User: A tryptophan sits in a loop at this site, alongside acidic strand residues and a helix rich in lysine and arginine. The target is a bacterial polymerase nucleotidyl transferase domain-containing protein, and the binder is a nanobody.

Target sequence: MIDIEALKPQIVEKLKPLNPKRIILFGSYAYGTPSEESDLDLCIITESAGTKIEKKSKIRNALKDIVIAKDILVENEEYYLSHSDENWINTALYDARHKGKVLYEQK

Starting nanobody: QVQLQESGGGLVQAGGSLRLSCAASGNTFGIKYMGWYRQAPGKERELVAGILRDGSTKYADSVKGRFTISRDNAKNTVYLQMNSLKPEDTAVYYCAVSLSRYVYNLDDLEYWGQGTQVTVSS

Structure prediction before any mutation:
Amino acid sequence: MIDIEALKPQIVEKLKPLNPKRIILFGSYAYGTPSEESDLDLCIITESAGTKIEKKSKIRNALKDIVIAKDILVENEEYYLSHSDENWINTALYDARHKGKVLYEQK
Amino acid sequence: QVQLQESGGGLVQAGGSLRLSCAASGNTFGIKYMGWYRQAPGKERELVAGILRDGSTKYADSVKGRFTISRDNAKNTVYLQMNSLKPEDTAVYYCAVSLSRYVYNLDDLEYWGQGTQVTVSS
Repeated sequence: MIDIEALKPQIVEKLKPLNPKRIILFGSYAYGTPSEESDLDLCIITESAGTKIEKKSKIRNALKDIVIAKDILVENEEYYLSHSDENWINTALYDARHKGKVLYEQK
Repeated sequence: QVQLQESGGGLVQAGGSLRLSCAASGNTFGIKYMGWYRQAPGKERELVAGILRDGSTKYADSVKGRFTISRDNAKNTVYLQMNSLKPEDTAVYYCAVSLSRYVYNLDDLEYWGQGTQVTVSS
């Protein structure tokens, strides 16, 4: 079982060089009961250029020393806000926005 | 760091069947989603079928009832059983995977195979 409270500051430190707008922890480590098989669910909001896959690859590489299976969502703020309102209940983005723990937000 | 190899394509008469396979190798830890996509000449690449590790599936409307996706998690292999084939099924079929279960669009797919040609003659 991963000590999520010890990981939170490490996640923020490793991802800040990518200039994210927000880093959100969601899923079982944020509001559930994690198990040994649980993924680390992260939603990164960013205005960085590039394809979604390029952004995910950079995030995975930045977090490579944290050895746990990861589910990564990457979106810009407009998409995040427009696809996580009440019309999007039961989606991952909705859960990240309304149930997730904001680990970092750019001022 | 994931390599995908498709097999099972070929030429078949309308009404026939084919079974495609795609084996993943390399750093396969954490593959959550495996899927089949196809591209006919002059058309955009489109979803055919996708499957999550837990067996949950999705299908394009055009193939429902005719195609079945399945996977063998121990072998990191995904299969596509294609029955009642039609000339409009002619395309290059691609295997694709994601390390995330959140696959909504083509740009969510992290690794792609080289493709296998399926040709359905009338």

How should I read the designs?

Model: All structures and outcomes here are computed, not measured. Numbering runs sequentially along each chain, without an antibody scheme. Each design is compared with the parent, the best so far. The starting nanobody binds in the model mainly through CDR3, with help from CDR1.

User: What does E110->Q do in CDR3?

Model: E110 rests against target I53 and forms a salt bridge with target R60. The mutation is predicted to diminish binding, and the parent stays. No reliable pose emerges. Glutamine keeps the size but removes the charge, so an acid probably matters beside this basic helix.

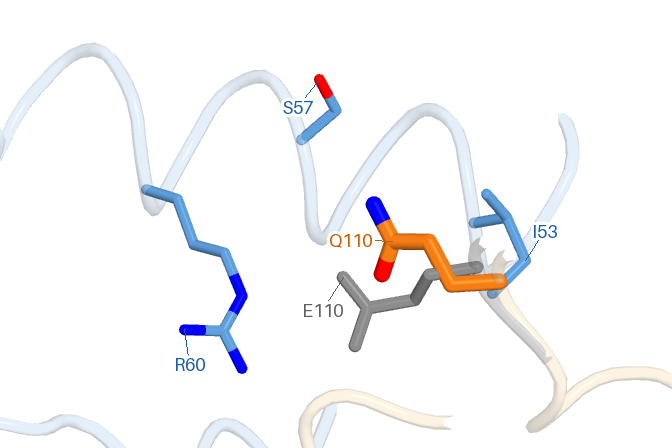
E110->Q near target I53, S57 and R60, with the old side chain gray, the new one orange and target residues blue. Here and below, any dashes link polar atoms that lie close in one sampled model; the text counts only contacts that most of the models share.

User: And K58->D in CDR2?

Model: K58 has no lasting contact with the target. Predicted binding is about the same, so the mutation is not kept. Aspartate makes no steady contact either, which likely explains why reversing the charge matters so little.

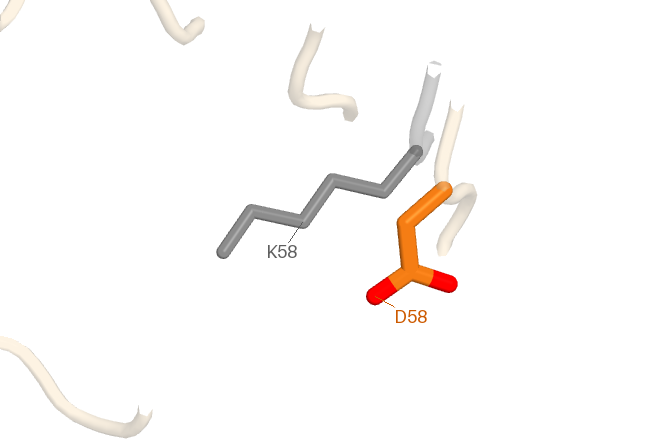
K58->D, with no target residue near enough to draw.

User: What about Y102->L/D107->S/L109->G?

Model: Y102 lies against target F26, D71, L73 and A92. D107 leans on target K52 and pairs with its charge, while L109 grazes target I53. The design comes out behind in the prediction and is dropped. Its placement is uncertain. Losing the broad aromatic ring is a plausible cause, but the three mutations cannot be separated.

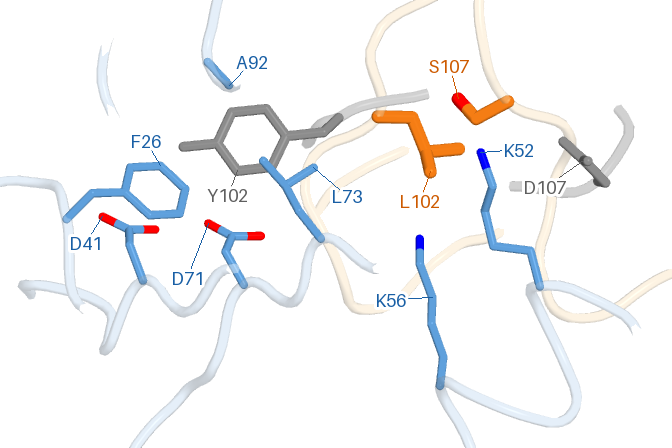
Y102->L/D107->S laid onto the parent's pose, with target F26, D41, K52, K56, D71, L73 and A92.

User: And L109->R alone?

Model: The leucine only brushes target I53. Arginine is predicted to diminish binding, so leucine stays. The model finds no dependable pose. So light a contact explains little, though a positive charge may be unwelcome near the basic helix.

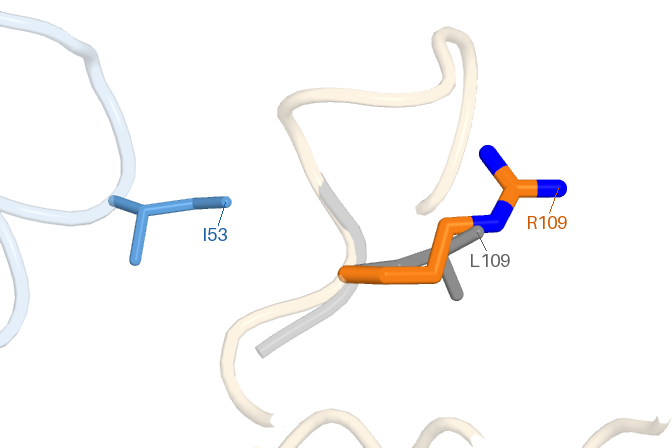
L109->R beside target I53.

User: How does L99->D fare?

Model: L99 sits against target R60. This design comes out ahead in the prediction and becomes the parent. D99 forms salt bridges with target K56 and R60, probably suiting those positive side chains better than leucine can. Binder Y104 also gains a hydrogen bond to the backbone of target A92. The gain comes despite binder E110 losing its bridge to R60 and binder D108 lying near the like charge of target E75.

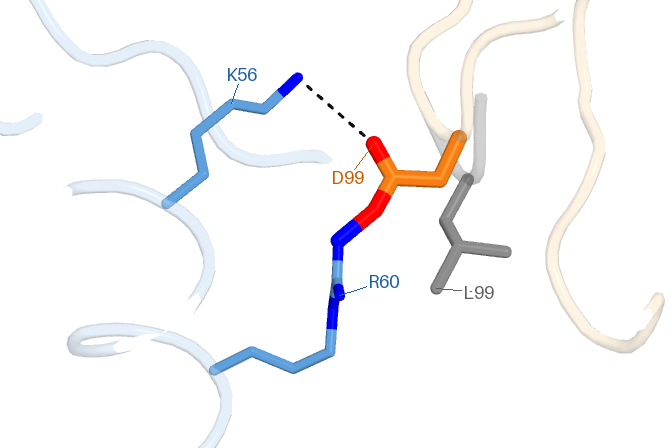
L99->D with target K56 and R60.

User: What about D107->S by itself?

Model: D107 has a salt bridge with target K52. The design comes out level in the prediction, and the parent stays. Serine hardly reaches K52, while binder Y104 now touches target T91. Either the bridge is worth little or the new packing offsets its loss.

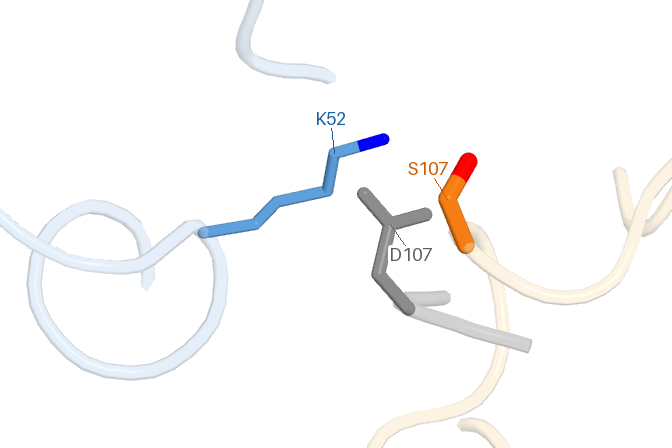
D107->S beside target K52.

User: What happens with S100->E/Y104->R?

Model: S100 hydrogen-bonds to target D71, and Y104 to the backbone of target A92. The pair is predicted to diminish binding sharply and is discarded. No convincing pose remains. Glutamate could be repelled by D71, and arginine may not reproduce the tyrosine's fit, so either could be responsible.

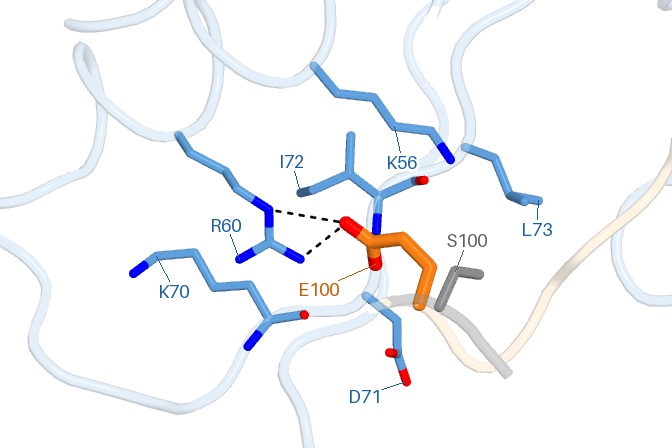
S100->E with target K56, R60, K70, D71, I72 and L73.

User: And F29->S/N105->I?

Model: F29 in CDR1 touches target A69 in the starting design but has no steady contact in this parent. N105 skims target K52 and Y79. Together the mutations are predicted to boost binding, and both carry forward.

S29 makes no steady contact, whereas I105 packs against the tryptophan, target W88. Binder Y104 settles on target T91 and binder Y111 on target I53, while binder D107 and D108 lose their bridges to target K52. Nonpolar contact with the tryptophan's ring is a likely benefit, though neither mutation is tested alone.

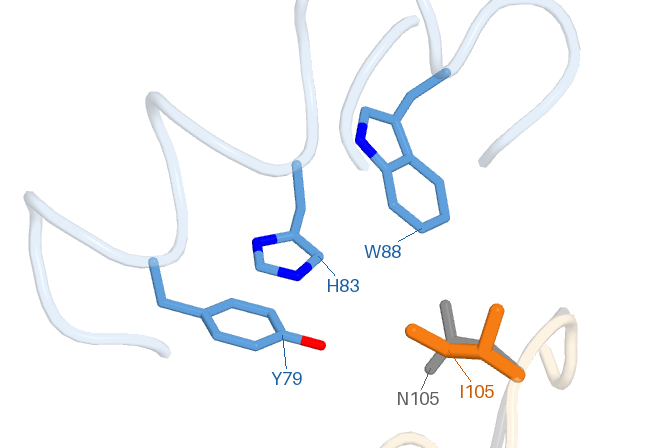
N105->I with target Y79, H83 and W88, the old binder laid onto the new pose.

User: What does Y102->R do?

Model: Y102 now contacts target F26, D41, D71, L73 and A92, and hydrogen-bonds to D41. Arginine comes out far behind in the prediction, so tyrosine stays. The model cannot place this nanobody with confidence. Although acids are nearby, the pocket seems to need a ring that covers its nonpolar residues while offering a hydroxyl to D41.

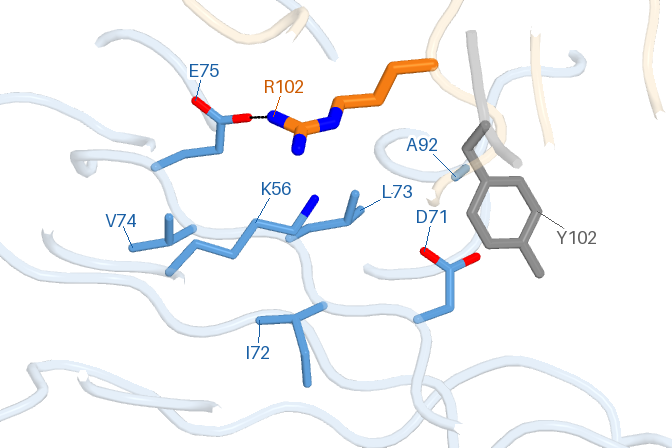
Y102->R with target K56, D71, I72, L73, V74, E75 and A92.

User: And K32->R in CDR1?

Model: K32 forms a salt bridge with target D39 and a hydrogen bond to the backbone of target K70, close to the positive target R60. The mutation is predicted to diminish binding greatly and is not kept. There is no trustworthy pose. The charge is unchanged, so arginine's bulkier tip may fit poorly or come too near R60.

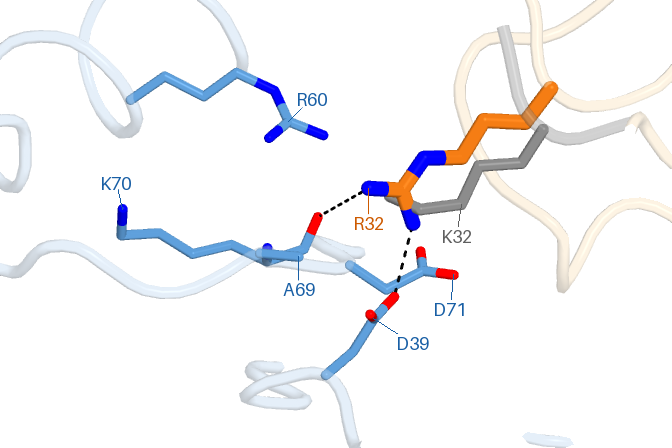
K32->R with target D39, R60, A69, K70 and D71.

User: How about Y104->R/I105->Y?

Model: Y104 rests on target T91 and A92 and bonds to the A92 backbone, while I105 lies against target W88. The design falls far behind in the prediction, leaving the parent in place.

R104 now takes the contact with W88, and Y105 meets target Y79. Binder D107 and D108 regain their bridges to target K52, but binder Y111 leaves target I53. Those bridges apparently cannot make up for the disturbed packing, whichever mutation causes it.

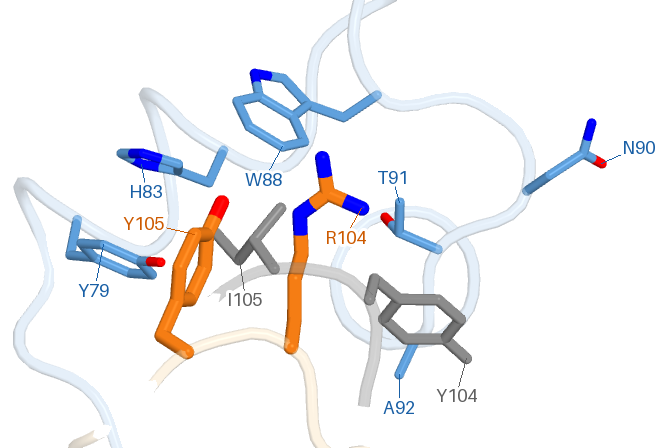
Y104->R/I105->Y with target Y79, H83, W88, N90, T91 and A92.

User: What about E110->D?

Model: In this parent, E110 touches target I53 and forms a salt bridge with target K56. Aspartate is predicted to boost binding, and this becomes the parent. It keeps the same partners, so the contacts do not explain the gain. A shorter side chain may hold the charge in place more easily, which would also fit the predicted loss with neutral glutamine.

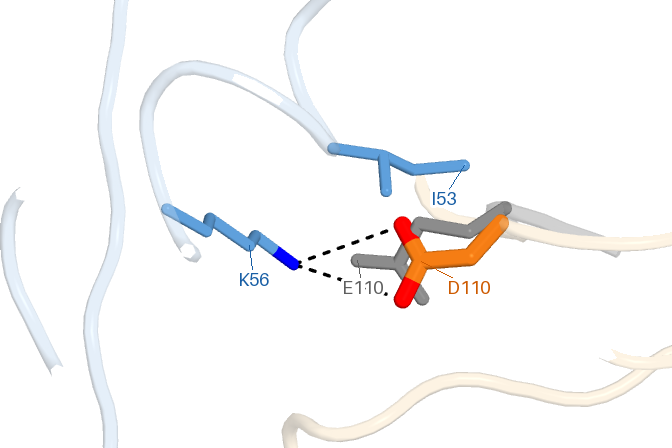
E110->D with target I53 and K56.

User: And V103->I?

Model: V103 makes no consistent target contact. Isoleucine comes out far behind in the prediction, so valine stays. No reliable pose is found, and contacts offer no explanation. The extra carbon might disturb the loop between binder Y102 and Y104.

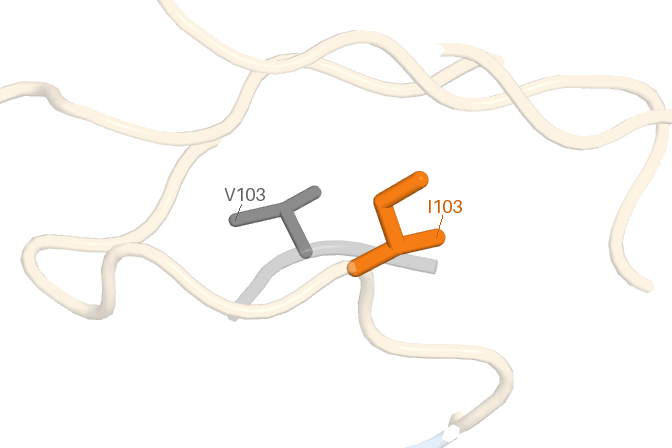
V103->I, with no target residue near enough to draw.

User: What happens with R101->K/L106->A/L109->V?

Model: R101 forms salt bridges with target D39, D41 and D71, and its backbone hydrogen-bonds to D71. Neither leucine has a steady target contact in this parent. The design comes out ahead in the prediction, and all three mutations carry forward.

K101 keeps the backbone bond but loses the bridges, and A106 and V109 make no steady contact. Binder D107 now rests against target Y79 and hydrogen-bonds to it. Smaller side chains may let the loop settle differently, but no single mutation can take the credit.

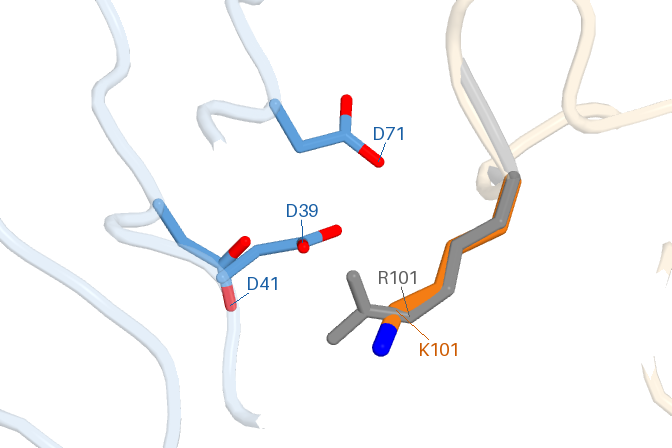
R101->K with target D39, D41 and D71.

User: And K101->H/Y104->R/Y111->N?

Model: K101 bonds to target D71 through its backbone, Y104 holds target T91 and A92, and Y111 covers target I53. The combination is predicted to diminish binding severely and is dropped. The pose is uncertain. Removing both aromatic rings probably costs packing, though histidine may contribute too.

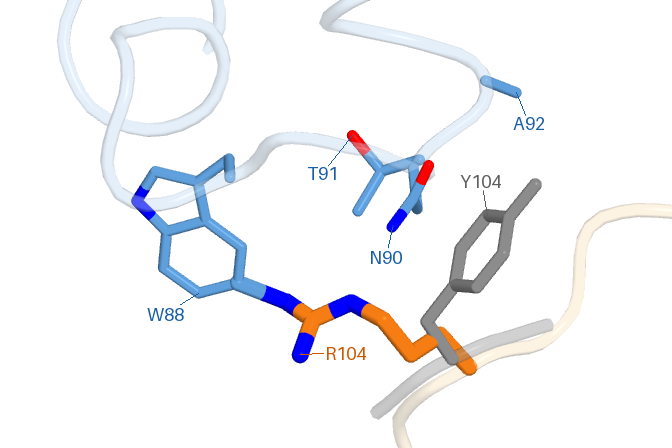
Y104->R with target W88, N90, T91 and A92.

User: What does S98->P do?

Model: S98 makes only glancing contact with target K56. Proline lands far behind in the prediction, so serine stays. The model settles on no clear pose. Proline restricts the backbone and removes its amide hydrogen, which could misdirect the following stretch of CDR3.

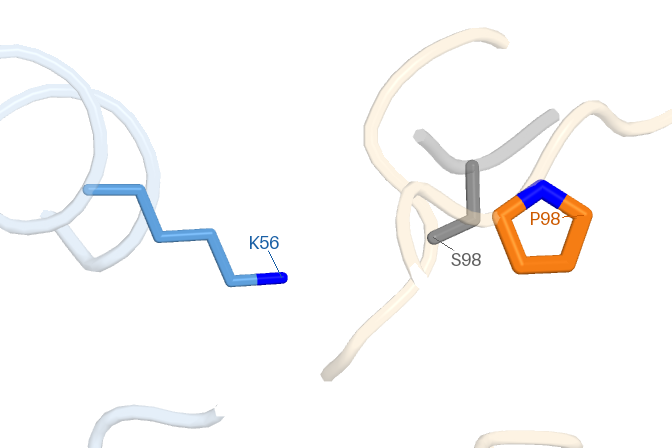
S98->P beside target K56.

User: How about D99->Y/Y102->V/D107->Q?

Model: D99 pairs with target K56 and R60, and Y102 fills the pocket by target F26 and L73. D107 contacts target Y79 and has a backbone-mediated hydrogen bond with target K52. Together the mutations are predicted to diminish binding steeply, and none is kept. No firm pose emerges. Losing the charge at 99 and the ring at 102 are both plausible causes.

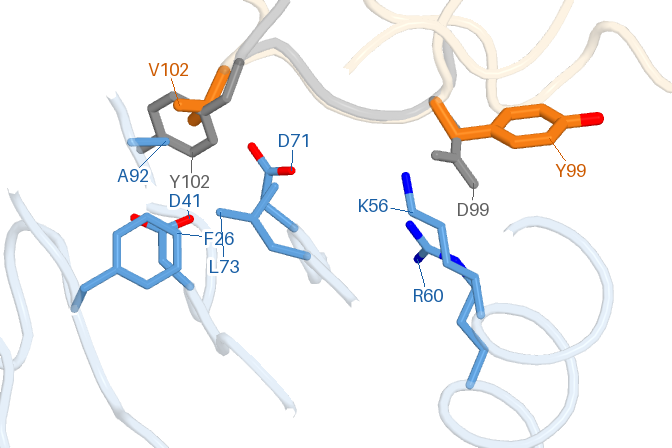
D99->Y/Y102->V with target F26, D41, K56, R60, D71, L73 and A92.

User: And S98->L/D99->F/I105->L?

Model: S98 grazes target K56, D99 bridges to target K56 and R60, and I105 touches target W88. The design comes out far behind in the prediction, and the parent stands. Its pose is unreliable. Phenylalanine cannot pair with the basic helix, consistent with the earlier preference for aspartate over leucine, but the other mutations may also matter.

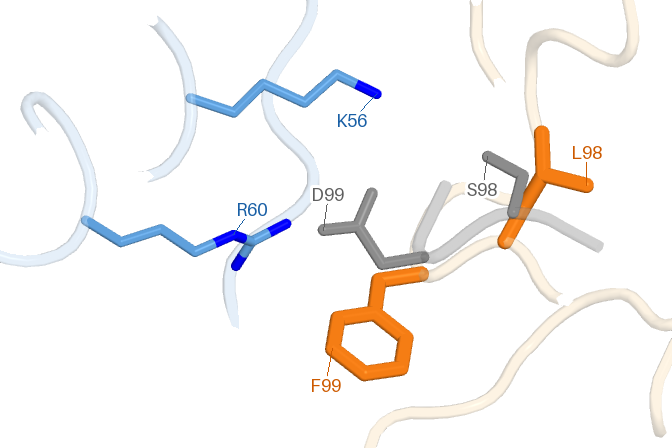
S98->L/D99->F with target K56 and R60.

User: Which design is best overall?

Model: The one carrying F29->S/L99->D/R101->K/N105->I/L106->A/L109->V/E110->D. It comes out far ahead of the start in the prediction, with a confidently modelled interface.

Final nanobody: QVQLQESGGGLVQAGGSLRLSCAASGNTSGIKYMGWYRQAPGKERELVAGILRDGSTKYADSVKGRFTISRDNAKNTVYLQMNSLKPEDTAVYYCAVSDSKYVYIADDVDYWGQGTQVTVSS

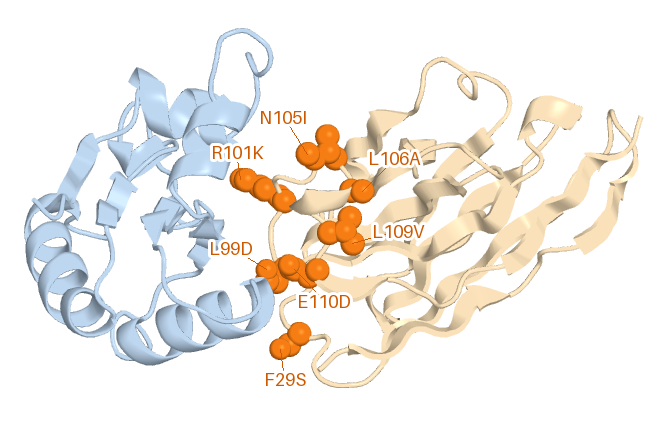
The final complex, with the target pale blue, the binder pale orange and side chains that differ from the start as orange spheres.

User: So what does this target want from a binder?

Model: The predictions favor acids facing the basic helix: aspartate at binder 99 for target K56 and R60, and at 110 for K56. They favor tyrosine at 102 in the pocket around target F26, D41 and L73, and lysine at 32 for target D39. The side chain of binder S100 and the backbone of binder K101 hold target D71.

Binder Y104 on target T91 and A92, I105 on target W88 and Y111 on target I53 supply further packing, though these positions change only in combinations. Binder D107 meets target Y79. Salt bridges to target K52, or from binder 101, appear dispensable.

The predictions argue against removing the negative charge at 99 or 110, and against arginine at 32, 102 or 109. Every design with arginine at 104 also falls behind, always alongside other mutations. Proline at 98 and isoleucine at 103 are disfavored too, suggesting that CDR3 shape matters even where it hardly meets the target.